# Fitting a nanobody to an acidic patch on a recombinase

How does a binder grip a surface where negative charges crowd around a few oily side chains? Burying the oily groups releases water, but burying a carboxylate is costly unless it finds a partner. That is the problem posed by this site on a recombinase from Bacillota, and the binder facing it is a nanobody.

Target sequence: MFYKAFVEAYNAVVEKNEHFRTKWKEELESDDVLIKVTAKRFIGIFKDATIIEEFDVVLFFKVVEKIIALNEGFLIVSLLDGTEIEIE

Starting nanobody: EVQLVESGGGLVEAGGSLRLSCVASGLIFSKYSMAWFRQVPGQEREFVSHIDNFDGSTYYADSVKGRFTISRDNAKNAMYLQMNELKPDDTAVYYCAATSVILDHPDKPVLYSFWGQGTQVTVSS

Folding the sequences together gives this model.
Amino acid sequence: MFYKAFVEAYNAVVEKNEHFRTKWKEELESDDVLIKVTAKRFIGIFKDATIIEEFDVVLFFKVVEKIIALNEGFLIVSLLDGTEIEIE
Amino acid sequence: EVQLVESGGGLVEAGGSLRLSCVASGLIFSKYSMAWFRQVPGQEREFVSHIDNFDGSTYYADSVKGRFTISRDNAKNAMYLQMNELKPDDTAVYYCAATSVILDHPDKPVLYSFWGQGTQVTVSS
């Protein structure tokens, strides 16, 4: 369950690459050092990224903060950069 | 503190029109998807419409398609609902909702983090 949720969330970021690169580049100008460092890391991770088909434990720990289970069977994948993605 | 404030509700005759507004504060508006829900006392909140923050894609409940139009203006931190050809069945309290979650199911209230207090729309026959 969580393995597939990560794969779907990761691929959603890869597929929306232009949006996320814009987000992270803006965050490089933040007054918050943690926001800047995280943005730089995510730019690097996703720079040449392609979609994945199977769970990658190393990649999971590089990007995921937590996975939240909601009522009605929804999952939210929360990434270290603050991005949140619905998975069912 | 995040606040969503609806306005534009009122009493209107069937076949008429209303335009609802939702003004947001305390958040970076361009990072949020926005939606309208409505509720009749004693019933669950019903999805009306959604507009995402990526490309402005819109979604509508079948009951309002063709009659209602959702829009947003990021410069004004505002979202709007143009309601045309109103029917008595559209009578409800209309709520503005916001989420930063990237959604597949925009019609599910549990996925929205912030809510307004609502504005009453009453359609007389």
């Amino acid at each position: 369950m969580f393995y597939k949720a990560f794969v779907e969330a990761y691929n959603a970021v890869v597929e929306k690459n232009e949006h996320f690169r814009t987000k992270w580049k803006e965050e490089l100008e933040s007054d918050d050092v943690l926001i800047k460092v995280t943005a730089k890391r995510f730019i690097g991770i996703f720079k040449d990224a392609t979609i994945i088909e199977e769970f990658d434990v190393v990649l999971f720990f590089k990007v995921v903060e937590k996975i939240i289970a909601l009522n009605e069977g929804f999952l939210i994948v929360s990434l270290l950069d603050g991005t949140e993605i619905e998975i069912e | 503190e995040v606040q969503l404030v609806e306005s534009g509700g009122g009493l209107v005759e069937a076949g008429g029109s209303l335009r609802l507004s939702c003004v947001a504060s305390g958040l970076i508006f361009s990072k949020y998807s926005m939606a309208w829900f409505r509720q009749v006392p004693g019933q669950e909140r019903e999805f009306v419409s959604h507009i995402d923050n990526f490309d402005g894609s819109t979604y509508y409940a079948d009951s309002v398609k063709g009659r209602f139009t959702i829009s947003r203006d990021n410069a004004k931190n505002a979202m709007y609902l143009q309601m045309n050809e109103l029917k008595p069945d559209d009578t409800a309290v209309y709520y503005c909702a916001a989420t930063s979650v990237i959604l597949d199911h925009p019609d599910k209230p549990v996925l929205y983090s912030f809510w307004g207090q609502g504005t009453q729309v009453t359609v007389s026959s």

The target's helices present K16, H19, F20, K23, E26 and E27, while its strands present F74, I76, E84, I85 and E86. Numbering runs sequentially along each chain, not by an antibody scheme.

All structures and binding outcomes here are computational estimates, and none has been measured. Each mutant carries substitutions in the nanobody and is compared with the template, the best design so far.

## 1. K31A

Problem: True or false: K31A weakens predicted binding.

Solution: True. The binder's K31, in CDR1, only grazes the target's E27, yet with alanine there is no reliable docked structure. A positive charge near this acidic helix may matter more than the light contact suggests.

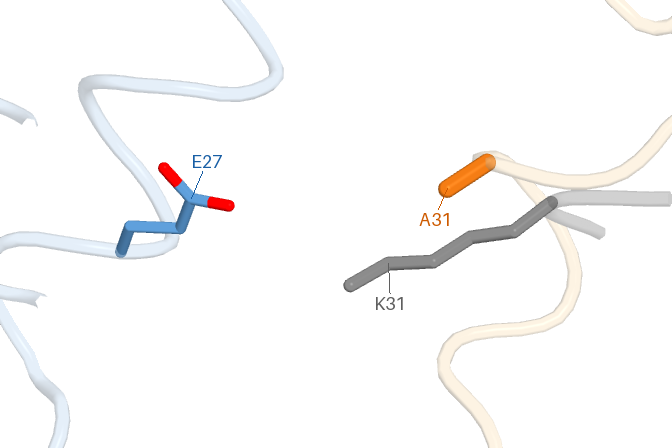
K31A beside the target's E27, with the old side chain gray, the new one orange and target residues blue. The close-ups each come from a single predicted structure, whose polar contacts are dashed; the text counts only contacts that most of the models share.

## 2. K31R

Problem: Is the binder with K31R predicted to be weaker or stronger?

Solution: Neither. Arginine forms salt bridges with the target's E26 and E27, but CDR3 loses the S100 hydrogen bond to target E84, V101 packing on target I76 and V110 packing on target F74. Gains and losses may cancel, and the template stays.

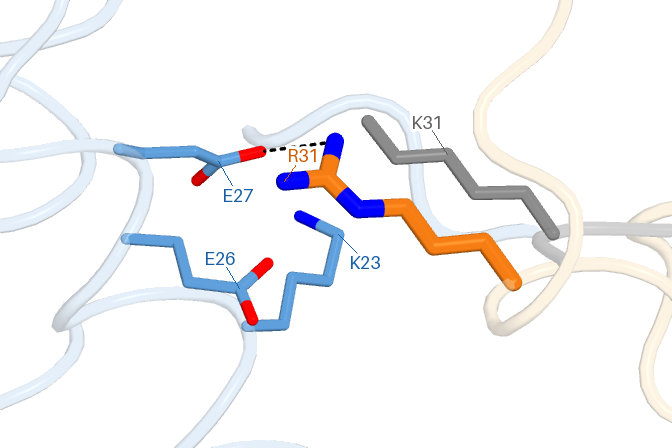
K31R with the target's K23, E26 and E27.

## 3. L111P

Problem: What would you expect from L111P?

Solution: Expect much weaker binding. In CDR3, L111 rests against the target's F74 and E86, whereas the proline mutant has no dependable placement. Proline shortens the side chain and constrains the backbone, and either could unsettle the loop.

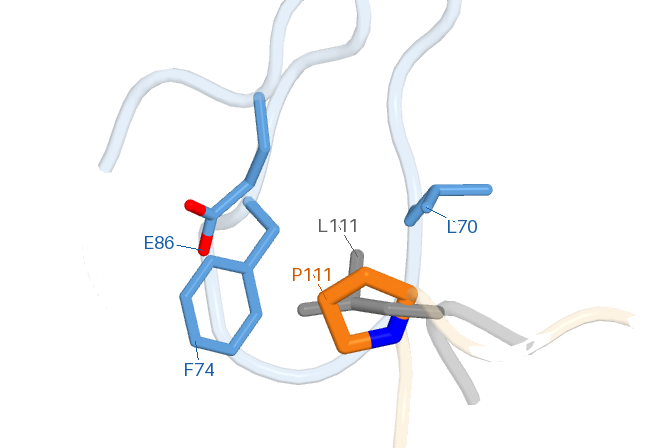
L111P with the target's L70, F74 and E86.

## 4. D104H+V110L

Problem: Does D104H+V110L tighten or loosen predicted binding?

Solution: It tightens it, and this becomes the template. In CDR3, D104 offers only a backbone hydrogen bond to the target's E86. Histidine keeps that, adds a bond to the E86 backbone and packs against target E8 and E86. Leucine at 110 contacts target F74 as valine did, while the binder's S100 loses its bond to E84. Removing a negative charge among glutamates plausibly helps, but neither substitution is tested alone.

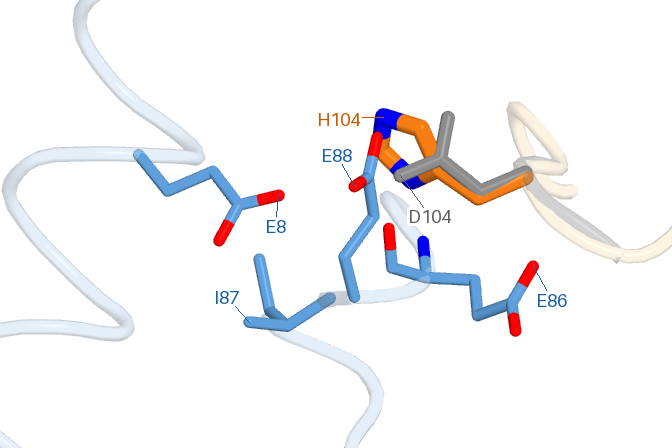
D104H with the target's E8, E86, I87 and E88.

## 5. I102D+H104T+H105S

Problem: True or false: I102D+H104T+H105S weakens modelled binding.

Solution: True, and greatly, leaving no trustworthy complex. In the template's CDR3, I102 packs on the target's K16, F20 and I85, and its backbone pairs with E84 and E86. Both histidines also engage E86. Putting aspartate into an oily spot is a likely culprit, though the substitutions cannot be separated.

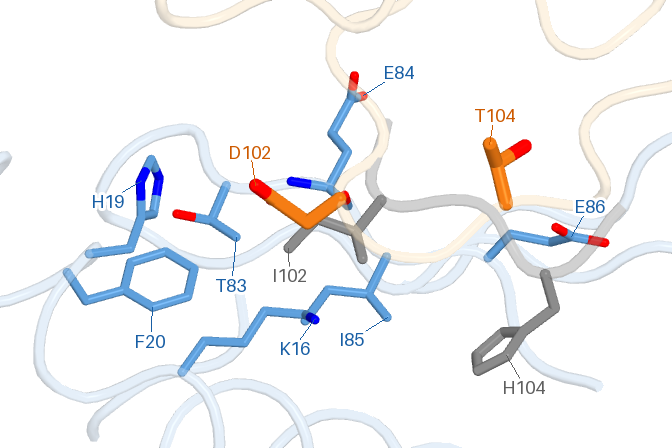
I102D+H104T laid onto the earlier design's pose, with the target's K16, F20 and E84 to E86.

## 6. K108I

Problem: Weaker or stronger in the prediction: the binder with K108I?

Solution: Neither, so the template stands. Lysine and isoleucine at this CDR3 position both lean on the target's F74, although the binder's L110 loses touch with that ring in the mutant. The charge at 108 seems dispensable.

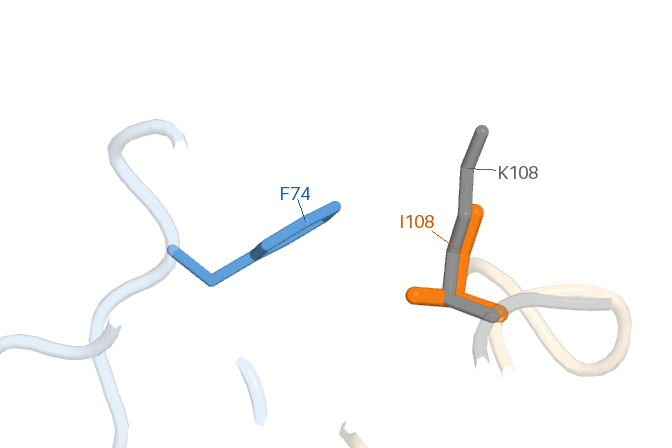
K108I against the target's F74.

## 7. S100D+I102T

Problem: What should we expect of S100D+I102T?

Solution: Expect a large drop in binding. S100 in CDR3 only brushes the target's E84, and aspartate brings a like charge close to it. Threonine at 102 preserves the backbone pairing but loses target F20. Repulsion and poorer packing could both contribute.

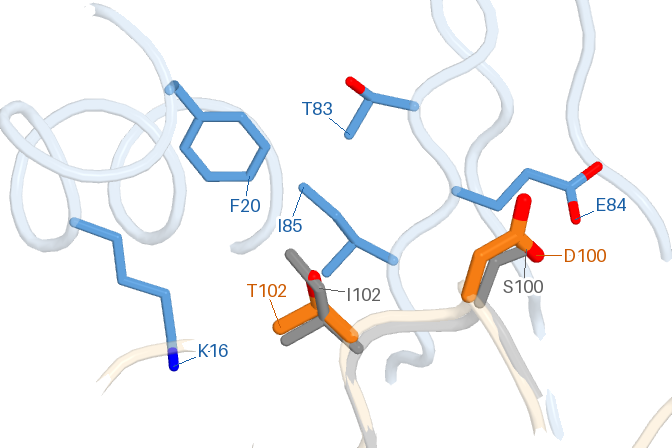
S100D+I102T with the target's K16, F20, E84 and I85.

## 8. I102Y+L103H+L110N

Problem: With I102Y+L103H+L110N, is computed binding tightened or loosened?

Solution: Greatly loosened, with no convincing bound arrangement. All these hydrophobic CDR3 residues gain polar groups. Tyrosine may crowd the space by the target's F20 and I85, and asparagine is a poor substitute for leucine against target F74. L103 has little direct contact to lose, and individual effects remain unknown.

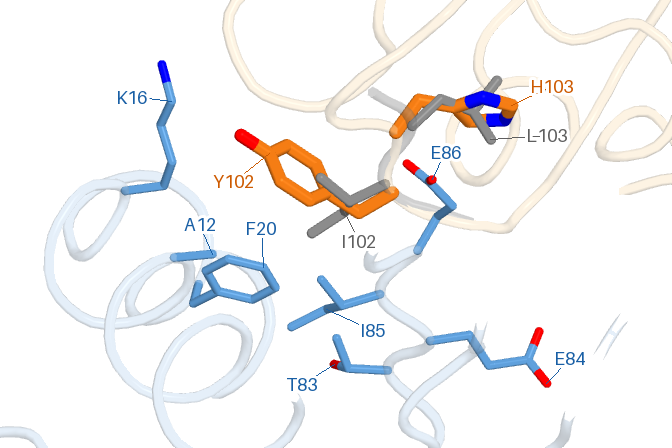
I102Y+L103H with the target's A12, K16, F20 and E84 to E86.

## 9. L103F

Problem: True or false: L103F lowers predicted affinity.

Solution: True, sharply. The binder's L103 scarcely meets the target's E86, yet the phenylalanine mutant cannot be docked with confidence. The contacts do not explain this, though leucine may support the shape of CDR3.

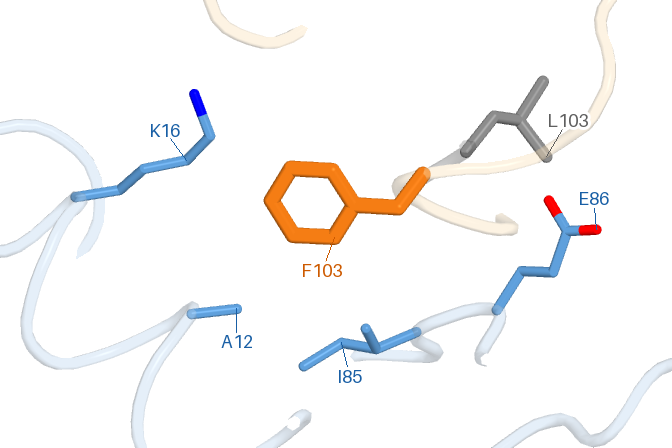
L103F with the target's A12, K16, I85 and E86.

## 10. S100V+L103I+L111Y

Problem: Is S100V+L103I+L111Y modelled as weaker or stronger?

Solution: Far weaker, and its position on the target is uncertain. In the template, S100 and L103 make only glancing contacts, while L111 packs on target E86. Added branching and a bulky ring might distort CDR3, but no single substitution can be blamed.

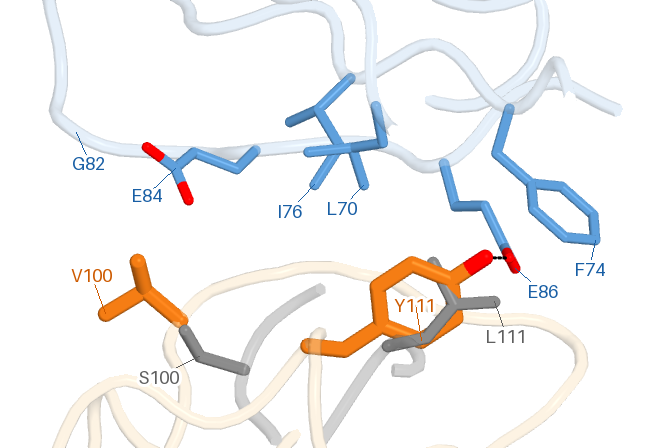
S100V+L111Y with the target's L70, F74, I76, E84 and E86.

## 11. K31R+N53V+H105S

Problem: What would you expect if the template received K31R+N53V+H105S?

Solution: Expect much stronger binding, making this the new template. K31 bridges only to the target's E27 at this stage, whereas arginine reaches E26 too and packs on K23. In CDR2, valine settles against target H19, which N53 merely skimmed. Serine at 105 gives up histidine's packing but keeps the hydrogen bonds to target E86. The binder's F54 also gains target F20, and I102 gains A12.

The nanobody seems to sit more snugly on the helices. K31R alone was neutral on an earlier template, so the credit belongs to the combination.

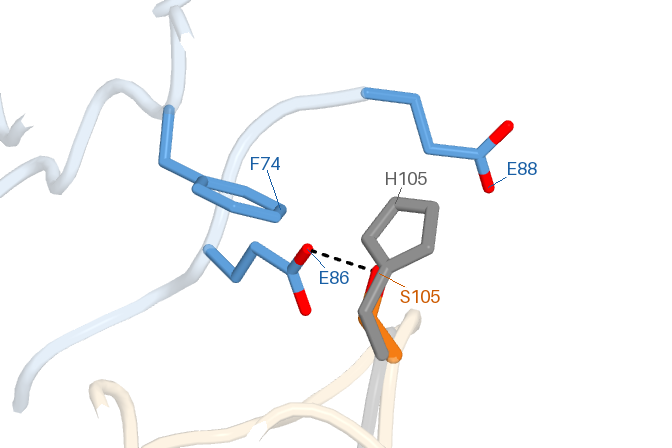
H105S with the target's F74, E86 and E88.

## 12. V53F+I102L+L110V

Problem: Does V53F+I102L+L110V tighten or loosen the predicted grip?

Solution: It loosens it. Phenylalanine at 53 still meets the target's H19, but leucine at 102 loses target A12. Valine at 110 keeps target F74 while giving up L70 and E72, which leucine reaches. Shape and reach probably matter even among oily residues.

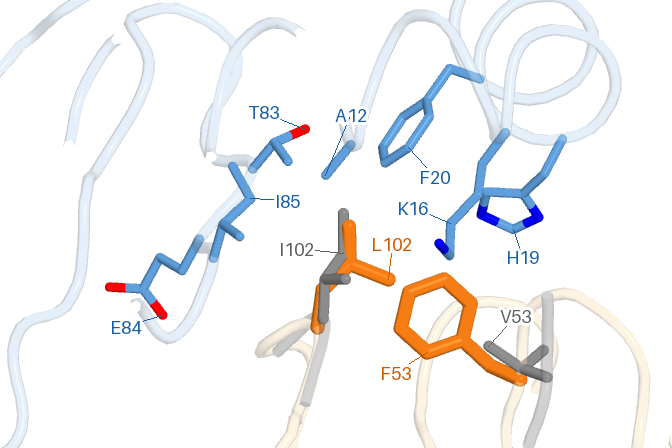
V53F+I102L with the target's A12, K16, H19, F20 and I85.

## 13. R31K+H104N+L110V

Problem: True or false: R31K+H104N+L110V is predicted to bind more weakly.

Solution: True, by a wide margin. Lysine retains the salt bridge to the target's E26 but loses E27 and K23. Asparagine still bonds to target E86, without the hydrogen bonds that H104 makes to E8 and E88 in this template. Valine hardly reaches target L70 and F74, and the binder's I102 loses A12. These losses probably add up.

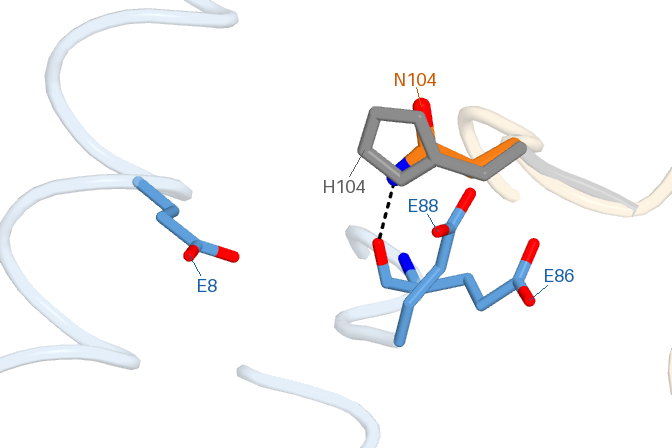
H104N with the target's E8, E86 and E88.

## 14. R31K+L103R

Problem: Weaker or stronger, as computed: the binder with R31K+L103R?

Solution: Much weaker, with no reliable docking. The pair removes the arginine that spans the target's E26 and E27 and replaces the lightly contacting L103. Earlier templates dock with K31, which casts suspicion on L103R without isolating it.

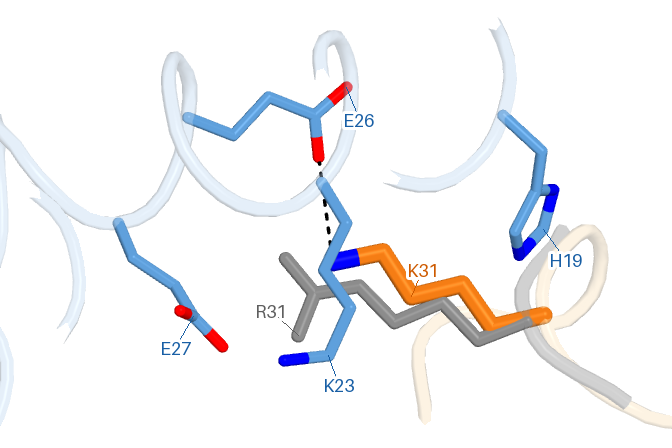
R31K with the target's H19, K23, E26 and E27.

## 15. V101R

Problem: What would you expect from V101R?

Solution: Expect stronger binding, and the template adopts it. In CDR3, valine lies against the target's E84, I85 and E86. Arginine instead packs on I76 and E84 and forms a salt bridge with E84. Its hydrocarbon stem and charged tip appear well matched to an oily residue beside an acid.

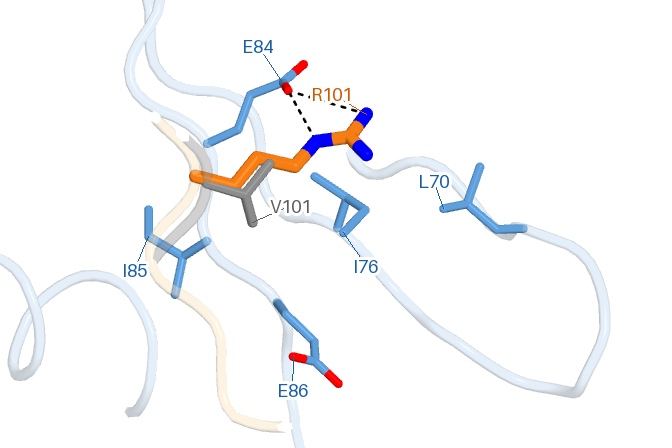
V101R with the target's L70, I76 and E84 to E86.

## 16. R101N

Problem: With R101N, is modelled binding tightened or loosened?

Solution: Loosened considerably. Asparagine still touches the target's E84 but loses both the salt bridge and the I76 contact. Short and polar, it seems to offer neither arginine's charge and reach nor valine's oily surface.

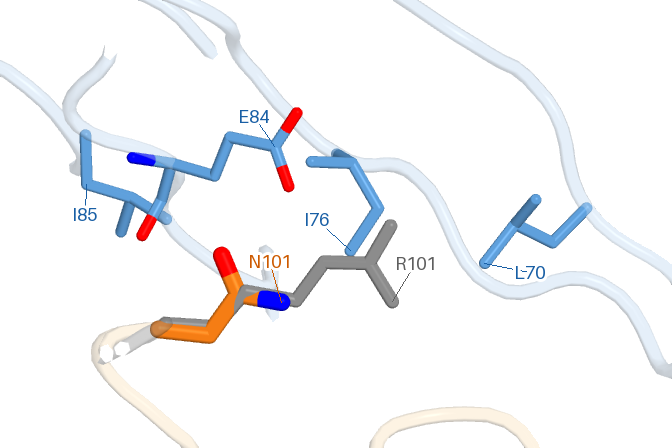
R101N with the target's L70, I76, E84 and I85.

## What this target wants

The best design is mutant 15, which carries K31R+N53V+V101R+D104H+H105S+V110L. It is predicted to bind far better than the starting nanobody, through a confidently modelled interface.

Final sequence: EVQLVESGGGLVEAGGSLRLSCVASGLIFSRYSMAWFRQVPGQEREFVSHIDVFDGSTYYADSVKGRFTISRDNAKNAMYLQMNELKPDDTAVYYCAATSRILHSPDKPLLYSFWGQGTQVTVSS

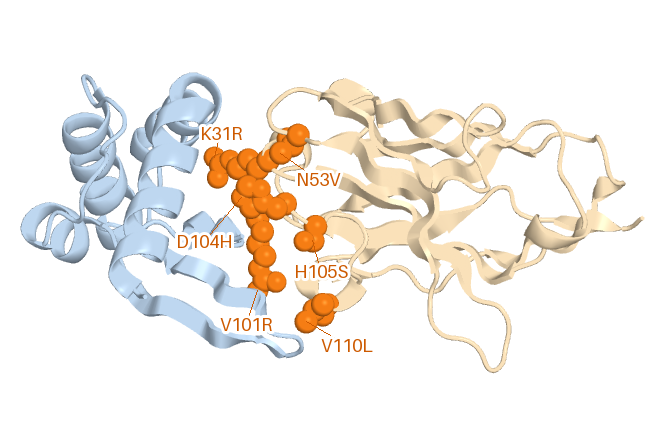
The final complex, with the target pale blue, the binder pale orange and side chains that differ from the start as orange spheres.

The predictions favor a CDR3 whose backbone pairs with the target's E84 and E86, with I102 nestled among target A12, K16, F20 and I85. Around it, they favor positive or hydrogen-bonding partners for the target's glutamates: arginine at binder position 31 for E26 and E27, arginine at 101 for E84, histidine at 104 for E8, E86 and E88, and serine at 105 for E86.

Hydrophobic residues supply the rest. The binder's V53 and F54 cover the helix around target H19, while L110 and L111 lie against target F74, where position 108 accepts either lysine or isoleucine. Support for the choices at 53, 102, 104, 105 and 110 comes only from combined substitutions.

The predictions disfavor alanine at 31, asparagine at 101, proline at 111 and mutants that bring new acids near the target's E84. They also favor keeping I102 and L103, since every mutant replacing either fares worse, even though L103 makes almost no contact with the target.